Student: The target is a cupin domain-containing protein: MHITRLADAKPFDPPGHRGVGPVRLQGGETAPTEGITVALSHYLPGGQAEMAPQPAETVYVVVAGELVVISEGTEETLRLYDSAHFTAGTLRQVTNRTQLPASILVIRPTGG

The starting binder is: MSERDLEIFRQYLRSRRWYLRRLAAKIESAASPEEREKLRREFDRELSQYLEAARLFEREERRR

Folding the sequences together gives this model.
Amino acid sequence: MHITRLADAKPFDPPGHRGVGPVRLQGGETAPTEGITVALSHYLPGGQAEMAPQPAETVYVVVAGELVVISEGTEETLRLYDSAHFTAGTLRQVTNRTQLPASILVIRPTGG
Amino acid sequence: MSERDLEIFRQYLRSRRWYLRRLAAKIESAASPEEREKLRREFDRELSQYLEAARLFEREERRR
């Protein structure tokens, strides 16, 4: 069993993101995993991930606030505990259109 | 703004301070003037967003 305390979770580069602060919960250098990585990404009001392909199969789970996801010509609002699945290469944009912060877990395979 | 909201702001700010330090290091070691200028513009944008978020966080924290 390996525990990552939130205070010790390591930030990383969020390319193509604005107003987003990600940290690695599991699957980074300090918490290596066999097949699964977990990040926690915080979106301030107006925070955005630009339209870009998912680097790998990806699951989002909303754990605070709400986020709008745009993918394949469809726009969906995800709220607390709503989740979304993306195949590798699927284009998506994520934005916080609210006046409150939001957070998602980002779950990917190792190397993703 | 709830305690959870304030914690999200705090974690965002921690993440972006790390990124600002990373950009500063990249500017110092930039391979060309063009690369340095591109990184400096990015740093200025990120710093501006960081300071705006930090001011909002400090204001909301004091209201508690």
């Amino acid at each position: 069993m390996h525990i990552t305390r939130l205070a010790d979770a390591k930030p990383f580069d969020p390319p193509g993101h604005r107003g987003v602060g990600p940290v690695r919960l599991q699957g980074g250098e300090t918490a290596p995993t066999e097949g699964i990585t977990v990040a926690l990404s915080h979106y301030l009001p107006g925070g955005q991930a630009e339209m870009a392909p998912q680097p790998a199969e990806t699951v989002y789970v909303v754990v605070a606030g709400e986020l709008v996801v745009i993918s394949e010509g469809t726009e969906e609002t995800l709220r607390l505990y709503d989740s979304a699945h993306f195949t590798a290469g699927t284009l998506r944009q994520v934005t916080n259109r609210t006046q409150l912060p939001a957070s998602i877990l980002v779950i990917r395979p190792t190397g993703g | 703004m709830s305690e959870r909201d304030l914690e999200i702001f705090r974690q965002y700010l921690r993440s972006r301070r790390w990124y600002l330090r990373r950009l500063a290091a990249k500017i110092e070691s930039a391979a060309s003037p063009e690369e340095r200028e591109k990184l400096r513009r990015e740093f200025d944008r990120e710093l501006s967003q960081y300071l705006e978020a930090a001011r909002l966080f400090e204001r909301e924290e004091r209201r508690r």

Tutor: All structures and binding outcomes here are computed predictions, with no measurements behind them.

Student: Do I8→A, Q11→L and S15→Q weaken the interaction?

Tutor: Yes, the predicted interaction is far weaker. In the first helix, binder I8 lies against target H42 and P101, Q11 against target L6 and H42, and S15 hydrogen-bonds to the target's P22 backbone. The variant has no reliable pose, so no single mutation can be blamed.

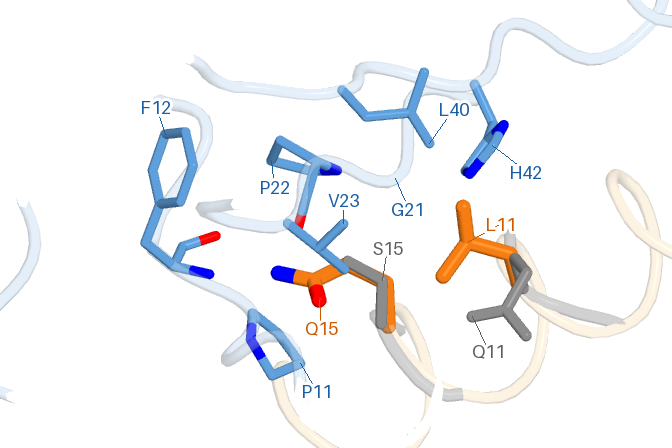
S15→Q and Q11→L overlaid on the earlier pose near target P11, G21, P22 and H42, with old side chains gray, new ones orange and target residues blue. Dashes in these pictures mark polar contacts in a single prediction; the text follows the consensus of the predictions, so the two can differ.

Student: Do Y12→L, W18→Q and R22→I make a better binder than the starting design?

Tutor: No, a far poorer one is predicted, again without a trustworthy pose. Binder Y12 covers target G19, V20, G21 and L44, W18 covers target P11 through D13, and R22 grazes D13. Leucine may be too small to replace that tyrosine.

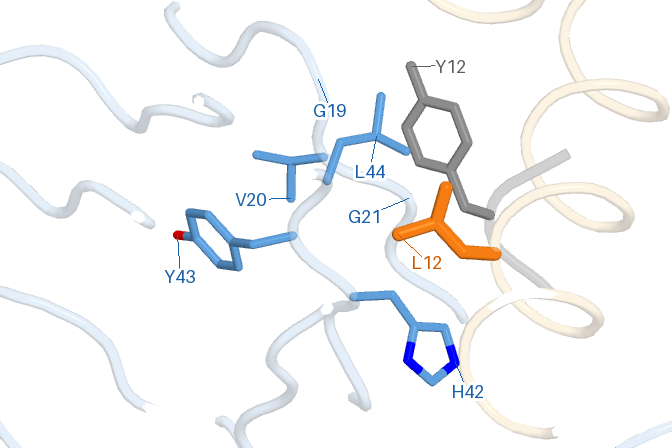
Y12→L beside target G19, V20, G21 and L44.

Student: Which binds more tightly, W18→Q alone or the starting design?

Tutor: The variant, by prediction, and it becomes the current lead. Glutamine keeps only the contact with target P11, and some nearby contacts go. However, binder Q11 gains a hydrogen bond to target H42, Y12 reaches that histidine, and R16 bonds to the target's F12 backbone. Removing the bulky ring may let the helix settle better.

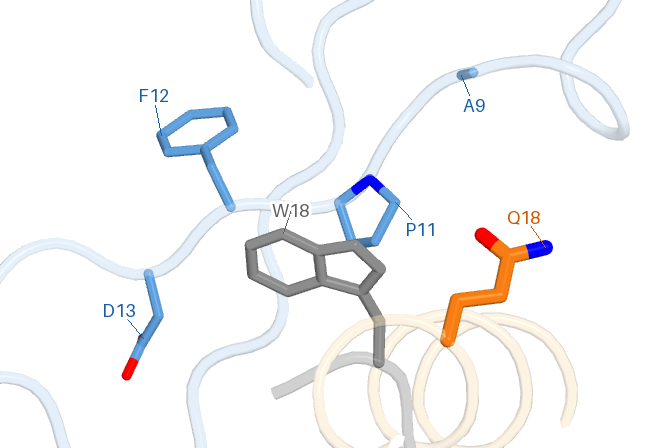
W18→Q beside target P11, F12 and D13.

Student: Are Y19→F, R22→M and E42→H tolerated without loss of affinity?

Tutor: Yes, predicted affinity even improves, and all are carried forward. Binder F19 covers target P11 through D13 as tyrosine did, while M22 packs against P11 where arginine bonded to its backbone. In the second helix, binder H42 replaces a negative charge near target D13 and touches that residue. Relieved repulsion is a plausible contributor.

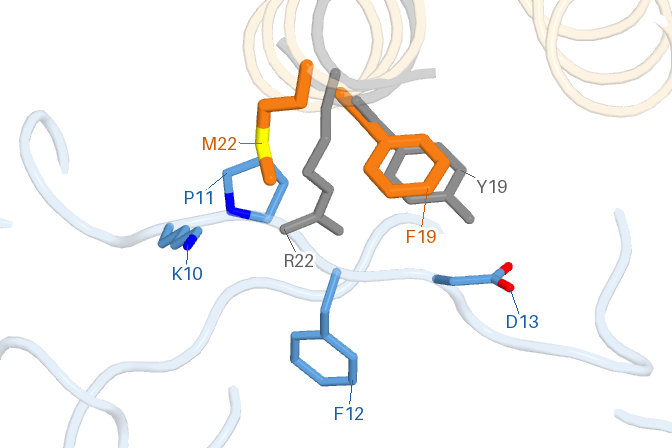
Y19→F and R22→M beside target P11, F12 and D13.

Student: Would F9→Y, Q11→E and S15→I be worth keeping?

Tutor: No, modelled binding declines. Binder Y9 adds target P45 to its L44 contact, and I15 presses on target G21 and V23, which serine only brushed. But E11 loses glutamine's hydrogen bond to target H42. That loss, or crowding at position 15, may outweigh the added packing.

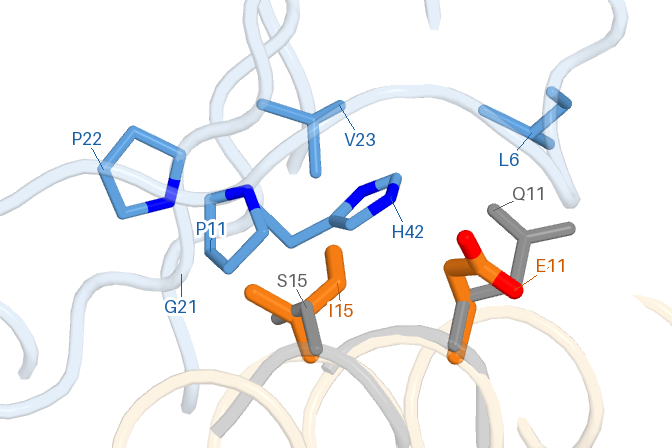
S15→I and Q11→E near target L6, G21, V23 and H42.

Student: Do I8→P, F9→M and E52→D weaken the interaction?

Tutor: Yes, the predicted loss is large. Binder P8 keeps target P101 but loses target H42, as does Q11's hydrogen bond. Proline lacks the backbone NH a helix needs, so it may distort this stretch. Binder M9 reaches target P45 and P101 as well as L44, and position 52 stays out of contact.

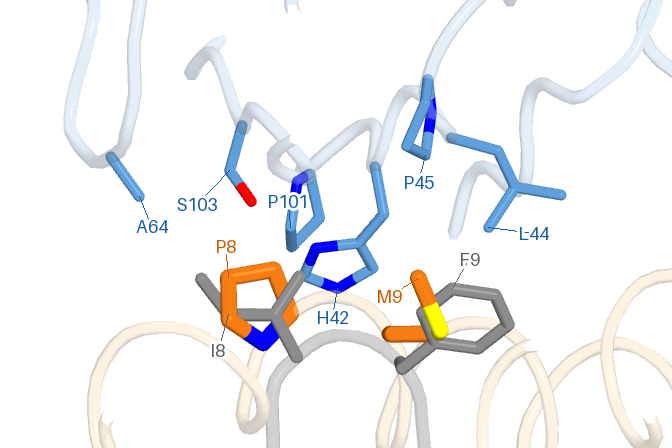
I8→P and F9→M near target H42, L44, P45 and P101.

Student: Do S15→G, E46→V and E60→R give a better binder than the current lead?

Tutor: Yes, it is predicted to be better and takes the lead. Binder G15 only brushes target P11, V46 removes another negative charge near target D13, and R60 gains a hydrogen bond to the target's Q99 backbone. Binder R16 now forms a salt bridge with D13, and binder H42 hydrogen-bonds to it. D13 seems better accommodated, though the mutations share the credit.

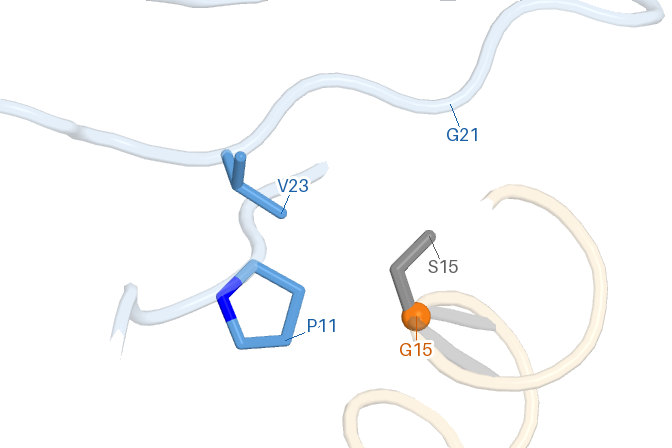
S15→G near target P11, G21 and V23.

Student: Which binds more tightly, the current lead or a variant with P33→D, A54→K and R55→E?

Tutor: Neither; their predictions look equivalent, so the lead stays. These second-helix positions have no lasting target contact before or after, which probably explains why their charges matter so little.

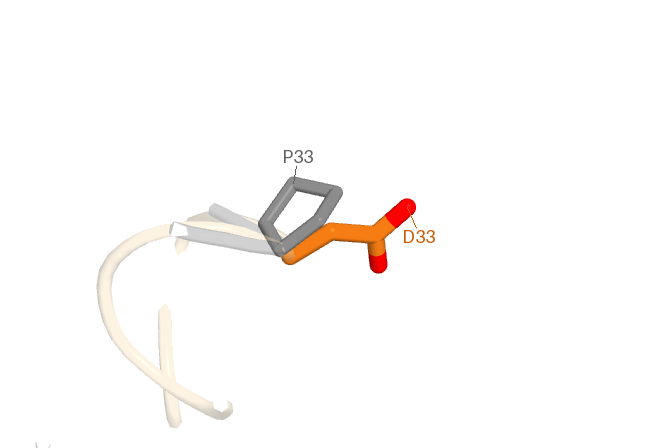
P33→D, with no target residue close enough to draw.

Student: Are Q49→R, A53→G and R60→K tolerated?

Tutor: Yes, with predicted affinity about unchanged, so they are not adopted. Binder position 49 still rests on target R18, and 53 still grazes target L44. Lysine, also a long hydrogen-bond donor, keeps arginine's bond to the target's Q99 backbone.

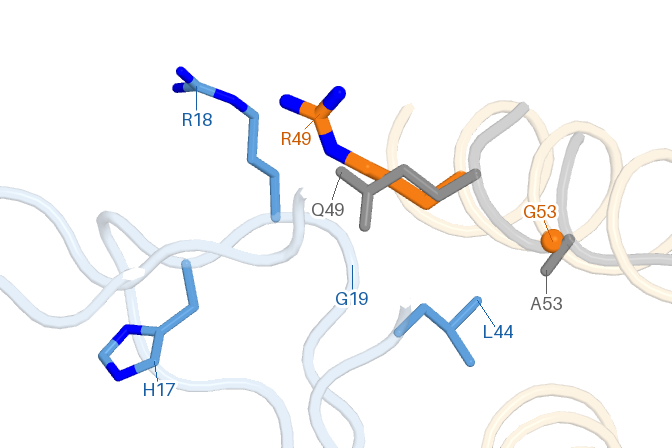
Q49→R and A53→G near target R18 and L44.

Student: Would Y12→E, V46→A and R60→A be worth adopting?

Tutor: No, computed binding falls sharply. Binder E12 bonds to the target's G21 backbone and touches L44, but loses most of tyrosine's broad packing. Neither alanine holds a target contact, the pose shifts, and binder R16 loses its bonds to target F12 and D13. Glycines leave backbone exposed, which a flat ring probably covers better than a carboxylate.

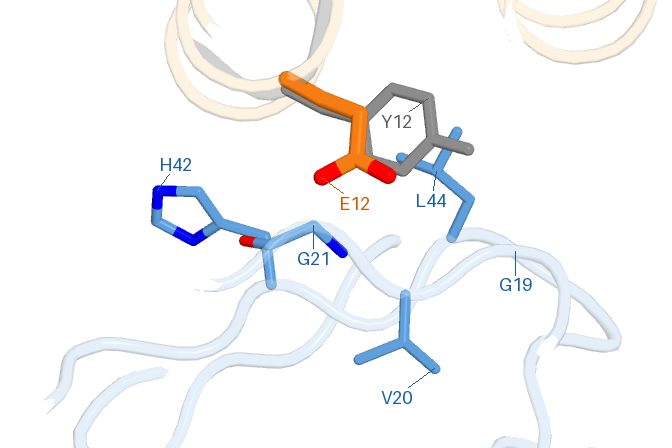
Y12→E beside target G19, V20, G21, H42 and L44.

Student: Do F9→M, R16→L and Q18→W weaken the interaction?

Tutor: Yes, greatly, in the prediction. Binder M9 keeps target P101 but loses L44 and P45. Leucine at 16 can supply neither arginine's salt bridge to target D13 nor its hydrogen bond to the F12 backbone. The restored tryptophan touches only target P11, as glutamine does.

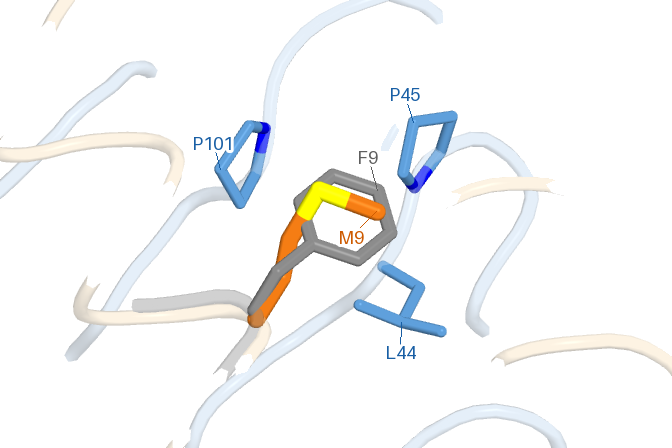
F9→M beside target L44, P45 and P101.

Student: Do F9→R, Q11→L and F19→L make a better binder?

Tutor: No, a poorer one is expected. Binder R9 loses target L44, L11 keeps its packing but cannot hydrogen-bond to target H42, and L19 loses target F12. Each loss could contribute.

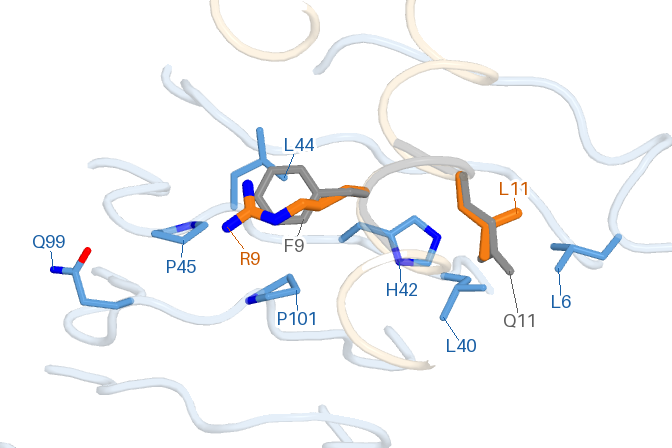
F9→R and Q11→L near target L6, H42, L44 and P101.

Student: Which binds more tightly, the S29→A variant or the current lead?

Tutor: Neither is predicted to have the edge, so serine stays. Late in the binder's first helix, neither side chain engages the target.

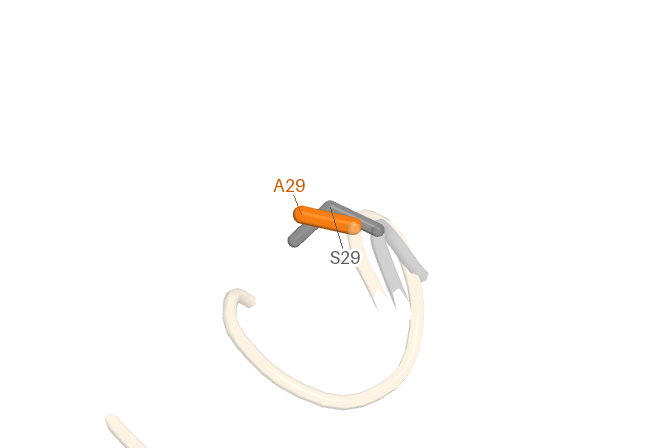
S29→A, with no target residue in close range.

Student: Is R40→K tolerated?

Tutor: Yes, modelled affinity holds level, and the lead is unchanged. The swap preserves the charge at a second-helix position with no stable target contact.

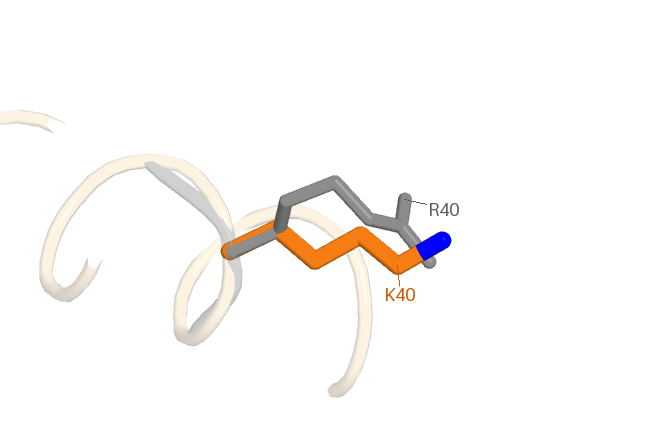
R40→K, with no target residue near enough to show.

Student: Would A30→S be worth keeping?

Tutor: Not especially; predicted binding barely changes. This residue lies in the loop between the binder's helices, and the added hydroxyl finds no partner on the target.

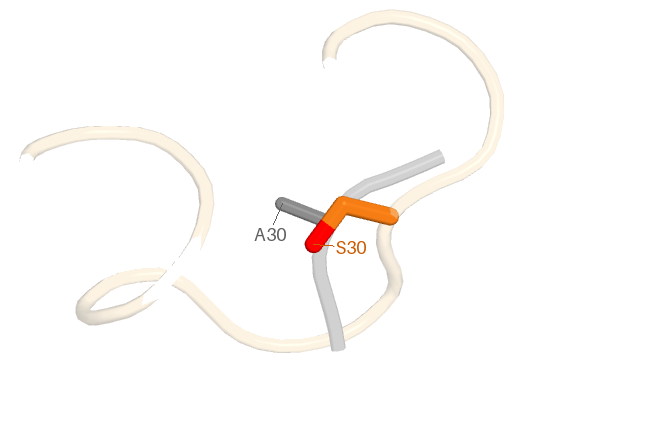
A30→S, with no target residue nearby.

Student: Do M1→I, F9→L and R16→F weaken the interaction?

Tutor: Yes, the computed interaction is much weaker. Binder I1 touches target L100 as methionine does, but L9 loses target L44 and P45. Binder F16 merely skims target V20 and G21, giving up the bonds to F12 and D13. Bulk apparently cannot replace arginine's polar interactions.

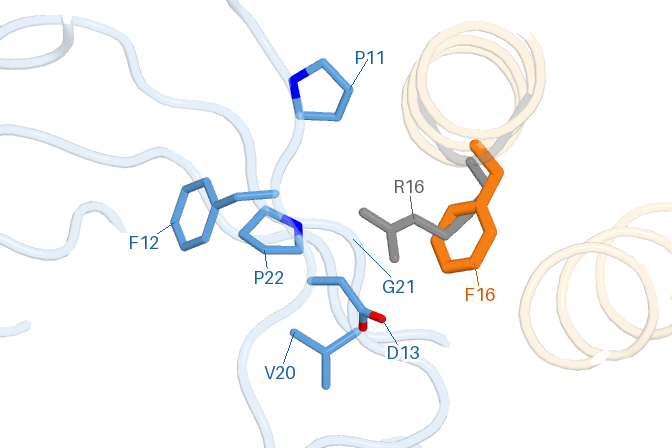
R16→F near target F12, D13, V20 and G21.

Student: Do F19→Y, M22→Q and E34→A give a better binder?

Tutor: No, they are predicted to be on par, and the lead stays. Binder Y19 covers target P11 through D13 like phenylalanine, Q22 loosens the contact with P11, and position 34 remains off the interface. Either ring seems to serve at 19.

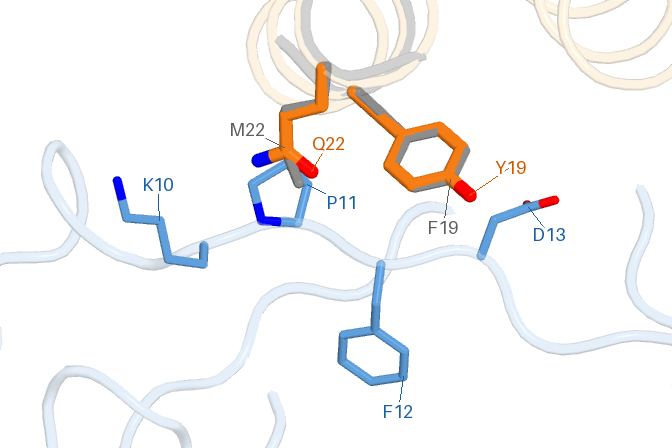
F19→Y and M22→Q beside target P11, F12 and D13.

Student: Which binds more tightly, the current lead or a variant with L6→F, D44→G and L56→E?

Tutor: The variant is predicted to, and it becomes the lead. Binder positions 6 and 44 hold no target contact in either form, E56 gives up leucine's contact with target P45, and F9 loses target P45 and P101. The contacts do not explain this gain.

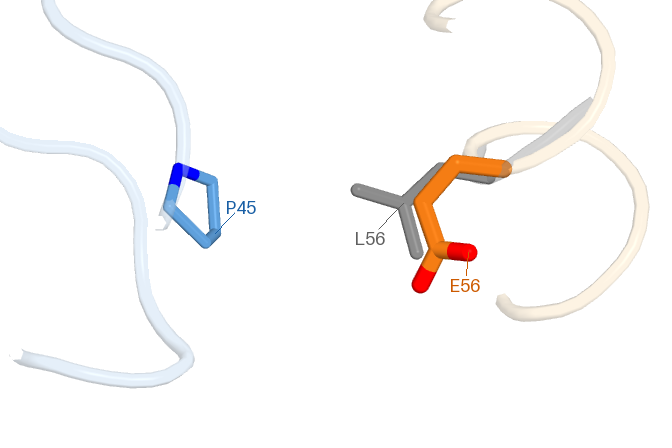
L56→E near target P45.

Student: Are Q11→R, R16→I and E52→A tolerated without loss of affinity?

Tutor: No, much predicted affinity is lost. Binder R11 keeps target L6 but loses target H42. Binder I16 only grazes target G21, without the bonds to F12 and D13, and position 52 still touches nothing. Losing both polar anchors is the likely cause.

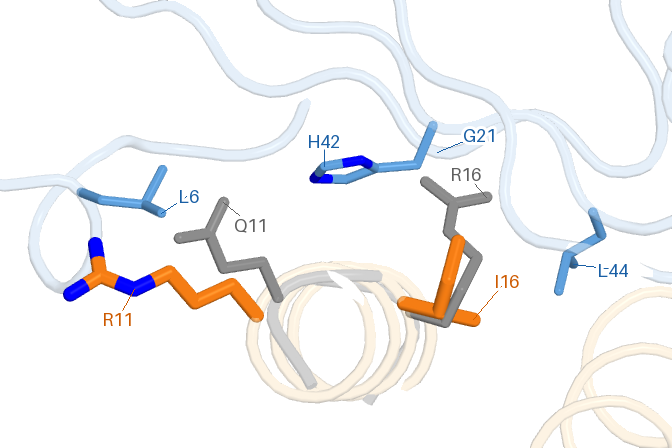
R16→I and Q11→R near target L6, G21 and H42, with the old binder overlaid on the new pose.

Student: Which design is best overall?

Tutor: The lead from the step with L6→F, D44→G and L56→E, which also carries S15→G, W18→Q, Y19→F, R22→M, E42→H, E46→V and E60→R. It has a confidently modelled interface and is predicted to bind far better than the start.

Its sequence is: MSERDFEIFRQYLRGRRQFLRMLAAKIESAASPEEREKLRRHFGRVLSQYLEAAREFERRERRR

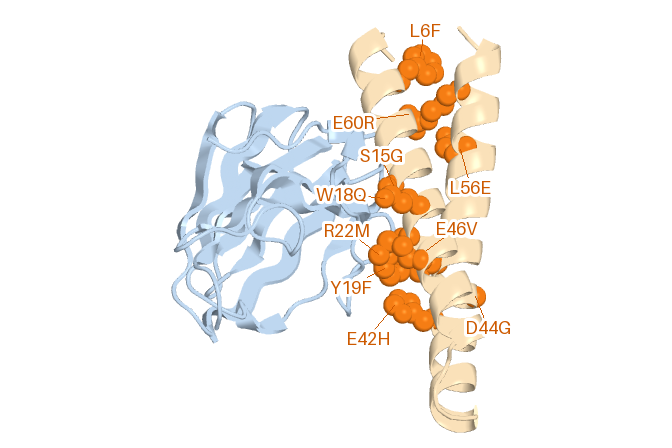
The whole final complex, with the target pale blue, the binder pale orange and side chains that differ from the start as orange spheres.

Student: What does this target want from a binder?

Tutor: The predictions favor a first helix that combines nonpolar packing with polar anchors. Binder I8 covers target H42 and P101, F9 meets target L44, and Y12 spreads over target G19 through G21, H42 and L44. Binder Q11 hydrogen-bonds to target H42, while R16 holds the target's F12 backbone and D13. Position 15 appears to suit a small residue, 18 glutamine over tryptophan, and 19 an aromatic ring against target P11 through D13.

On the second helix, they favor non-acidic residues at 42 and 46, near target D13, and arginine or lysine at 60 to reach the target's Q99 backbone. They disfavor proline at 8, losing the ring at 9 or 12, replacing Q11, bulk at 15 and hydrophobic residues at 16. Only W18→Q is isolated among the interface mutations, so the other preferences are inferred from mutations made together.